Target, thioredoxin from Brachionus: MVVRKVNTINEFNSYLQNPTFKSTVVKFTAQWCGPCRIIQPYFEQLSCSYPSVQFLEVDVDHLPDIMNWAQVRAMPTFTVFKNCIKIQEMVGVDQNELHNLIRKFAF

Starting binder, a nanobody (VHH): QVQLVESGGGSVQAGGSLRLSCAASGSVRSLYTMAWFRQAPGKGREGVAVISSSIYYADAVKGRFTISQDNAKNTLYLQMNSLKPEDTAMYYCAATGYFVLRGYVFRPDLYKYWGQGTQVTVSS

Predicted structure:
């Protein structure tokens, strides 16, 4: 299991600055979000398949400032960061779309 | 793939009531936000009522309209009471496969599936 839960804004910033990874994908989630739970096993499976990508999880109820900064409009949202800059996002639970997003930024 | 079909529109005098229905078919278990929008002639499409993580109403309809759905999520309803001529519009059922968040629930561009609409006409 390589998906990291983000606990603070400072921790989030530190993860985004980690030079070990080529890119970071952040799943924005909440406890009330059923589809967020449904897609979680696949998100975790992808984290094992693409070790060059950092996989993070942000709970929007606990970290609303990160949600607002990232302009999250719907749940779940998957956002790709590179060099601390948001470069692409996906909304929803389509597994093929999520796989394609991760694969695109794994190199 | 989801199909939405509205019914229950019609003509009614001011102060009357109508109940709109929206029958959903296809991959309905994947729908997490369902909504009613309306469009009056010469105006843009505006949000009326939304079921997402919570229920939301436009200010113009609060206390008069009630959105609901059955437990199977096959049918979305809009109970419209105390109708006014200003409520005259084409009413559309809309849905999408994610939870649309509070500040965005009335944005039509976030809804993937749309019905063809049902006309509501309220006369003075």
């Amino acid at each position: 299991m390589v998906v990291r839960k983000v606990n603070t804004i400072n921790e989030f910033n530190s993860y985004l600055q980690n030079p070990t990874f080529k890119s970071t994908v952040v799943k924005f989630t909440a406890q009330w979000c059923g589809p967020c739970r449904i897609i979680q096993p696949y998100f975790e499976q992808l984290s094992c398949s693409y070790p060059s990508v950092q996989f993070l999880e942000v709970d929007v109820d606990h970290l609303p400032d990160i949600m607002n900064w990232a302009q999250v409009r719907a749940m779940p949202t998957f956002t790709v960061f590179k060099n601390c800059i948001k470069i692409q996002e996906m909304v929803g639970v389509d597994q093929n779309e999520l796989h394609n997003l991760i694969r695109k930024f794994a190199f | 793939q989801v199909q939405l079909v509205e019914s229950g529109g019609g003509s009614v005098q001011a102060g009357g009531s109508l109940r709109l229905s929206c029958a959903a078919s296809g991959s309905v278990r994947s729908l997490y936000t369902m909504a009613w929008f309306r469009q009056a002639p010469g105006k843009g499409r505006e949000g009326v009522a939304v079921i997402s993580s919570s229920i939301y109403y436009a200010d113009a309809v609060k206390g008069r309209f009630t959105i609901s759905q059955d437990n199977a999520k096959n049918t979305l309803y809009l109970q419209m009471n105390s109708l006014k001529p200003e409520d005259t519009a084409m009413y559309y059922c809309a849905a999408t496969g994610y939870f649309v968040l509070r500040g965005y629930v009335f944005r039509p561009d976030l809804y993937k599936y749309w019905g063809q609409g049902t006309q509501v006409t309220v006369s003075s």

The site includes the target's Trp32, Cys33, Gly34 and Pro35, from the thioredoxin active-site motif, and a loop running from Gln71 to Met75. Ile38, Met67 and Val91 to Val93 complete it. Residues are numbered sequentially along each chain, not by an antibody scheme. All structures and outcomes here are computed, and none comes from an experiment.

The nanobody begins with most of its contacts in CDR3, where Phe99 and Leu101 form backbone hydrogen bonds with target Met75 and Arg73, respectively, and Tyr98 lies against target Ala74, Val91 and Gly92. Each variant is compared with the template, the best design up to that point.

Y32R, in CDR1, is predicted to weaken binding. The binder's Tyr32 rests on target Pro35, and with arginine the complex has no reliable pose. A flexible, charged side chain is probably a poor substitute for a ring against nonpolar proline.

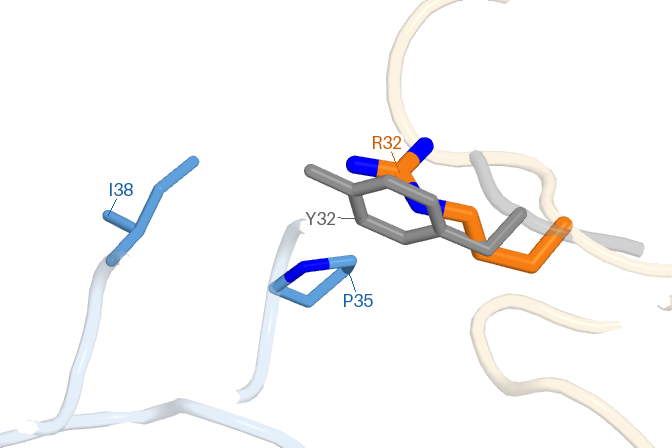
Y32R near target Pro35 and Ile38, with the old side chain in gray, the new one in orange and target residues in blue. Each close-up shows one of several predicted models, with close polar atoms joined by dashes; some don't hold up in repeat predictions, and the text doesn't count them.

With Y32F and the CDR2 change S53A together, predicted affinity falls. The template's Tyr32 touches target Pro35 and its Ser53 touches target Trp32, but the variant cannot be placed with confidence. Both changes remove a hydroxyl, and either could be responsible.

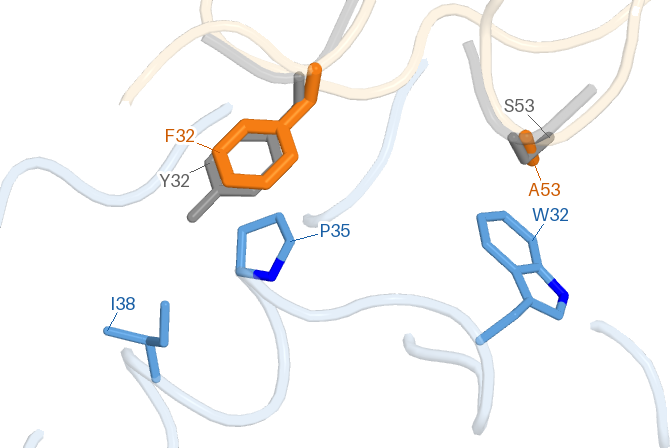
Y32F and S53A beside target Trp32, Pro35 and Ile38.

Pairing S53Y with F99Y, in CDR3, is predicted to strengthen binding greatly. The partners stay the same: Tyr53 lies on target Trp32, while Tyr99 covers target Trp32, Cys33 and Pro35 and keeps the backbone bond to Met75. A ring at 53 plausibly offers the tryptophan more surface than serine does, though the gain cannot be divided between the changes. This variant becomes the template.

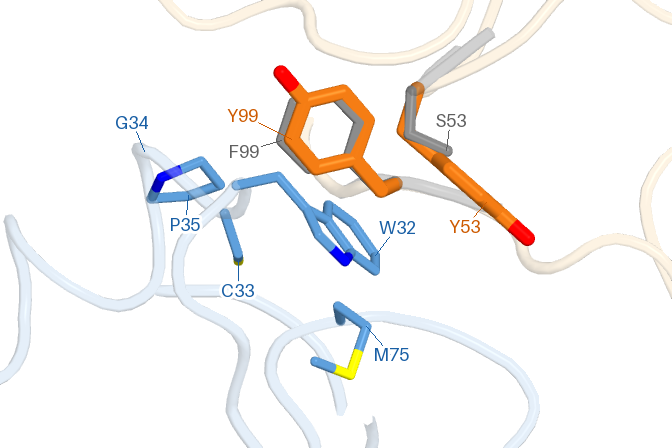
F99Y and S53Y with target Trp32, Cys33, Gly34, Pro35 and Met75.

L110Q, in CDR3, makes the modelled interaction weaker. Like leucine, glutamine sits against target Arg73, and it adds a hydrogen bond to that residue. The binder's Arg107 also ceases to lie near the like charge of Arg73. Both effects look helpful, so the contacts do not account for the loss.

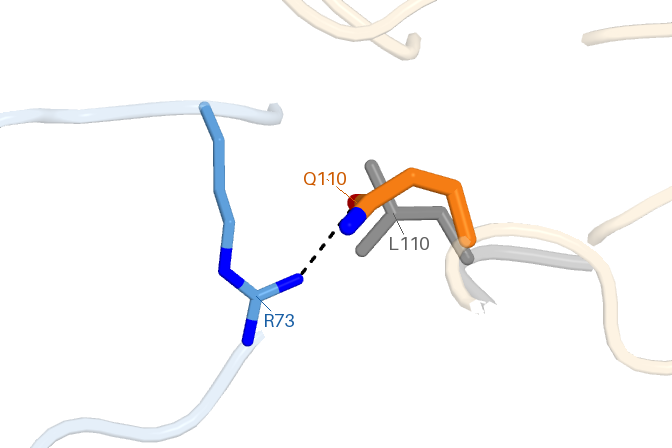
L110Q next to target Arg73.

After T96A, at the base of CDR3, predicted affinity rises. Neither threonine nor alanine is in steady contact with the target, so any effect is presumably indirect, perhaps through the way the loop sits. Ala96 is carried forward.

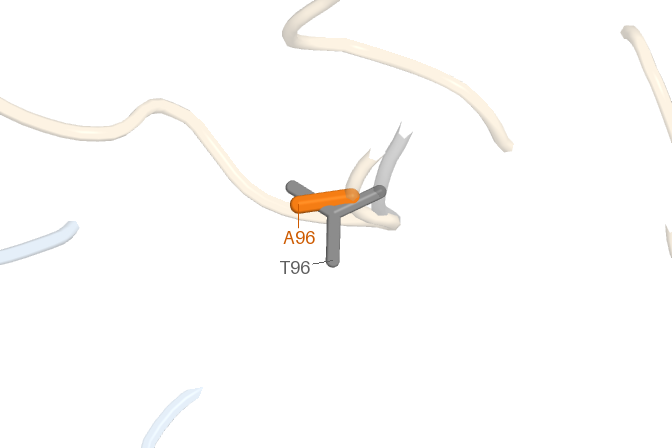
T96A, with no target residue close enough to show.

The variant carrying Y32L and the CDR3 change Y104L is expected to be a much weaker binder. It gives up the rings that meet target Pro35 and Arg73, respectively, and its position on the target becomes uncertain. Leucine may be unable to replace a flat aromatic face at one or both places.

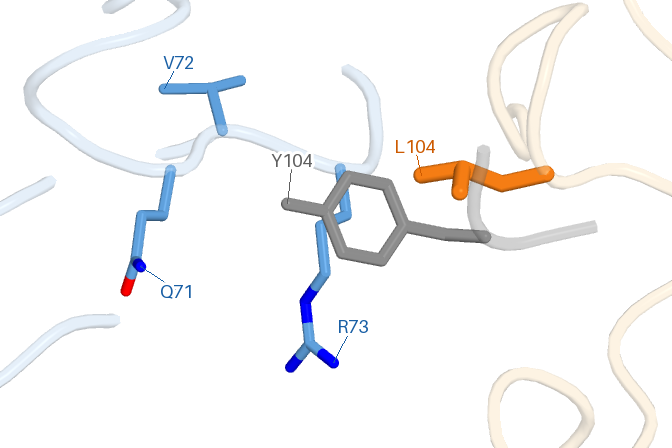
Y104L near target Gln71, Val72 and Arg73.

Y99W sharply lowers predicted affinity. The template's Tyr99 fits against target Trp32, Cys33 and Pro35 while its backbone bonds to Met75, whereas tryptophan yields no dependable pose. The larger indole may not fit a space that accepts phenylalanine and tyrosine.

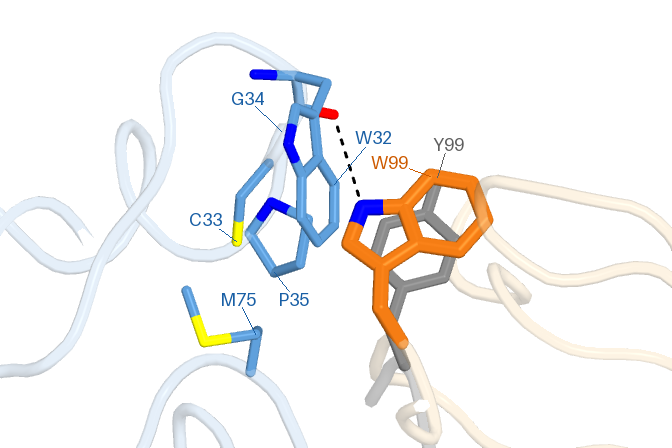
Y99W among target Trp32, Cys33, Gly34, Pro35 and Met75.

S54G, in CDR2, leaves predicted affinity about the same. Neither residue makes lasting contact with the target, which fits the neutral result. The template keeps Ser54.

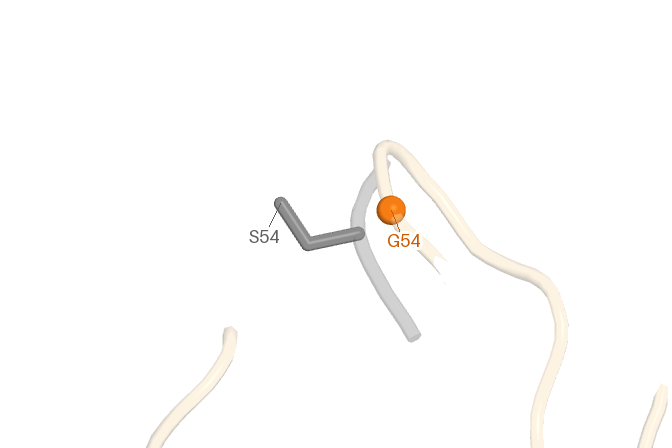
S54G, with no target residue near enough to draw.

When Y32I is combined with Y104P, the modelled interaction gets much weaker. The tyrosines that meet target Pro35 and Arg73 are again both gone, and no convincing pose emerges. Proline also restricts the backbone and could distort CDR3, but its effect is not isolated.

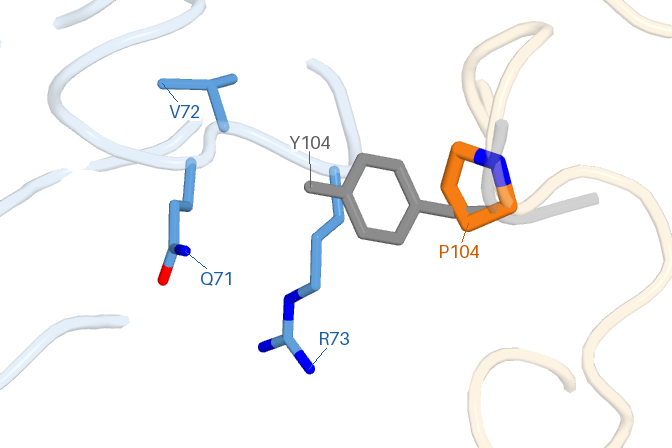
Y104P beside target Gln71, Val72 and Arg73.

Y53I together with L110Q is predicted to weaken binding considerably. Ile53 still touches target Trp32, and Gln110 again contacts and hydrogen-bonds to target Arg73. L110Q alone costs less on an earlier template, which suggests that losing the ring at 53 adds to the penalty.

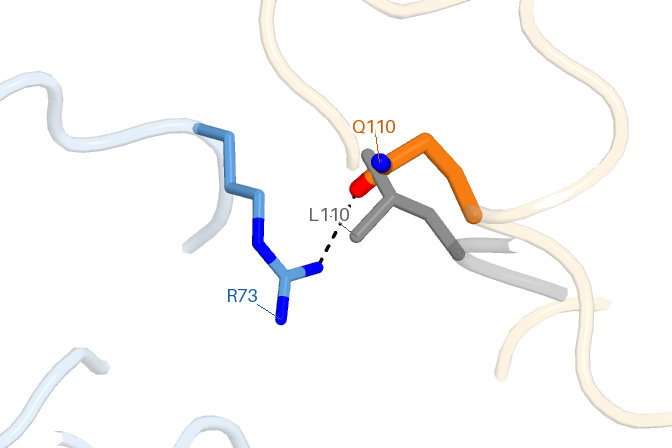
L110Q and the target's Arg73.

With Y104F, the modelled interaction is essentially unchanged. Phenylalanine lies against target Arg73 just as tyrosine does, so the hydroxyl appears dispensable. Tyr104 stays in the template.

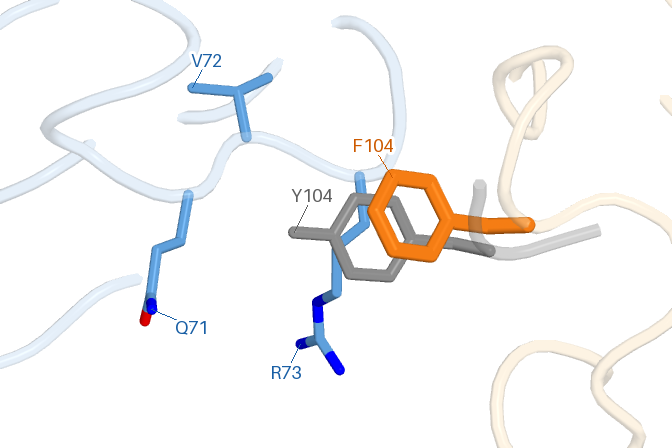
Y104F alongside target Gln71, Val72 and Arg73.

Combining Y32F with Y104L brings a large fall in predicted affinity. No trustworthy pose remains to show whether the contacts with target Pro35 and Arg73 survive. Given the neutral Y104F, the loss of the ring at 104 is a plausible cause, but Y32F also appears in an earlier setback and may contribute.

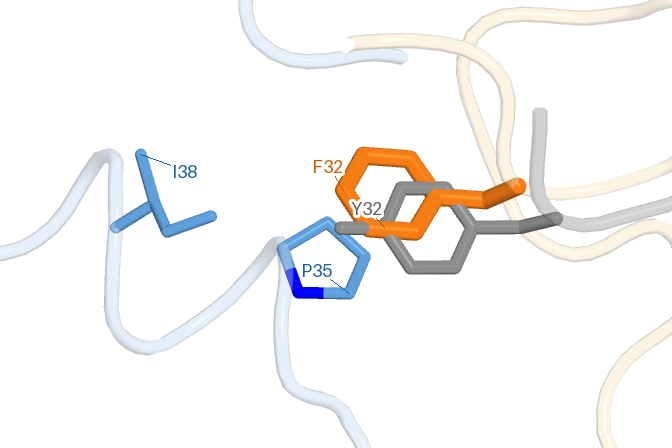
Y32F near target Pro35 and Ile38.

V100S and L101Y, neighbours in CDR3, give what is expected to be a far weaker binder. The template's Val100 only grazes target Arg73 and Ala74, whereas Leu101 nestles against target Val72 through Met75 and makes the backbone bond to Arg73. The variant's placement is unresolved. Crowding by tyrosine at 101 is a reasonable guess, although serine could also alter the loop.

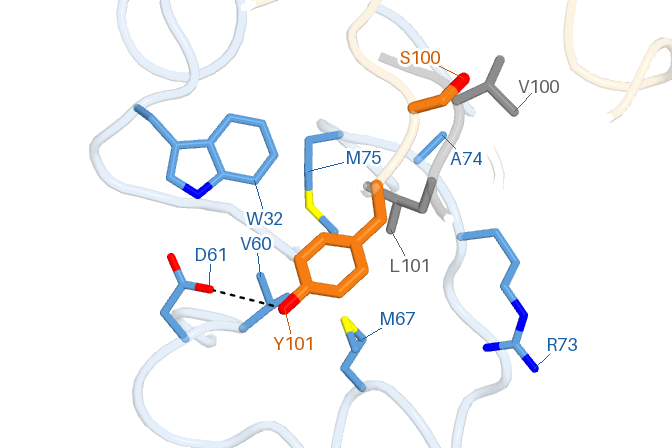
L101Y and V100S with target Trp32, Val60, Asp61, Met67, Arg73, Ala74 and Met75.

F106Y plus L110M, both in CDR3, is predicted to strengthen binding. Position 106 has no steady target contact before or after, and methionine takes over leucine's contact with target Arg73. Its flexible, nonpolar chain may fit better along the arginine, but neither change is tested alone. Both join the template.

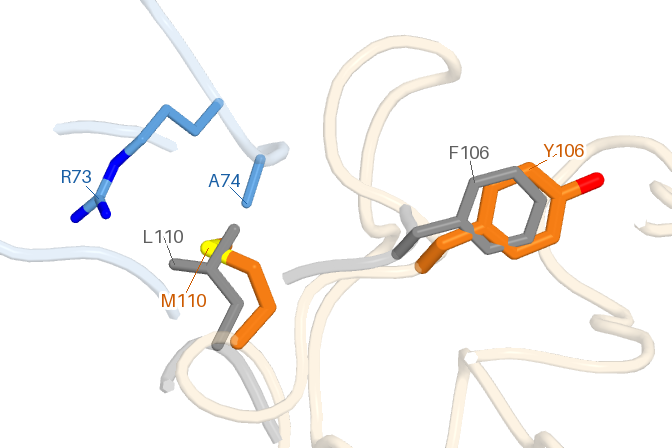
L110M and F106Y near target Arg73 and Ala74.

Y53S with Y99A weakens the modelled interaction. Ser53 still reaches target Trp32. Ala99 keeps its contact with that tryptophan and the backbone bond to target Met75, but loses Cys33 and Pro35. Reduced coverage of the motif probably explains the drop, with the share of each change unknown.

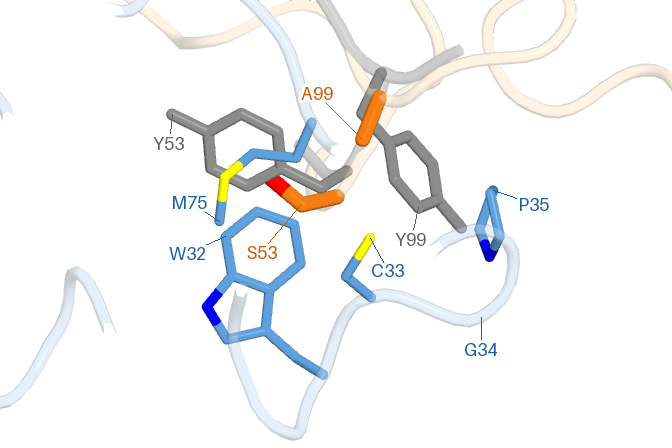
Y99A and Y53S by target Trp32, Cys33, Gly34, Pro35 and Met75.

For Y53N with M110Y, predicted affinity falls. Asn53 stays on target Trp32 and Tyr110 on target Arg73, while the binder's Arg107 is no longer close to Arg73. Removing that like-charge approach again brings no net gain. The smaller, polar residue at 53 or the bulkier one at 110 could be the cause.

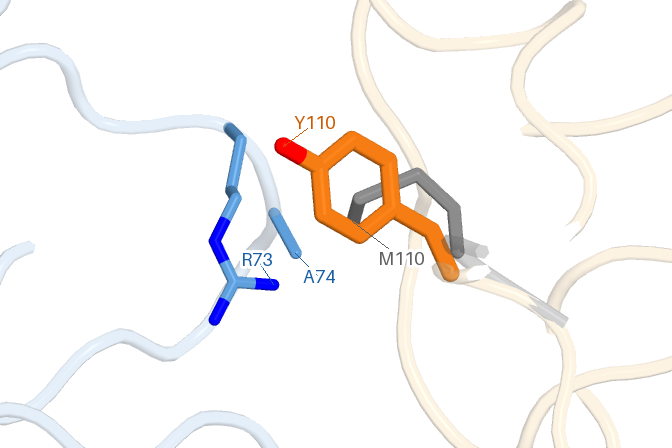
M110Y next to target Arg73 and Ala74.

The best design overall carries S53Y, T96A, F99Y, F106Y and L110M. It has a confidently modelled interface and is expected to be a much stronger binder than the starting nanobody.

Final sequence: QVQLVESGGGSVQAGGSLRLSCAASGSVRSLYTMAWFRQAPGKGREGVAVISYSIYYADAVKGRFTISQDNAKNTLYLQMNSLKPEDTAMYYCAAAGYYVLRGYVYRPDMYKYWGQGTQVTVSS

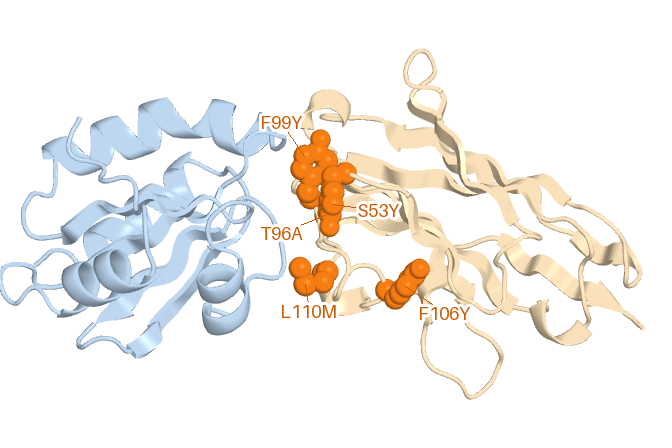
The final complex, with the target in pale blue, the binder in pale orange and side chains that differ from the start as orange spheres.

The predictions favor a binder that covers the target's Trp32 to Pro35 stretch with aromatic rings: tyrosine at binder positions 32, 53 and 99. Tryptophan at 99 is disfavored, as is every variant that replaces Tyr32 or Tyr53, though most of those include another change.

Along the target's Val72 to Met75 loop, the favored design keeps the backbone bonds from binder residues 99 and 101, with leucine at 101. Tyr98 bridges target Ala74, Val91 and Gly92, but is never varied. Against target Arg73, the models prefer tyrosine or phenylalanine at 104 and a nonpolar, aliphatic chain at 110, best as methionine accompanied by Tyr106. Glutamine at 110 is one to avoid despite its hydrogen bond. Away from direct contact, alanine is preferred to threonine at 96, and position 54 accepts serine or glycine.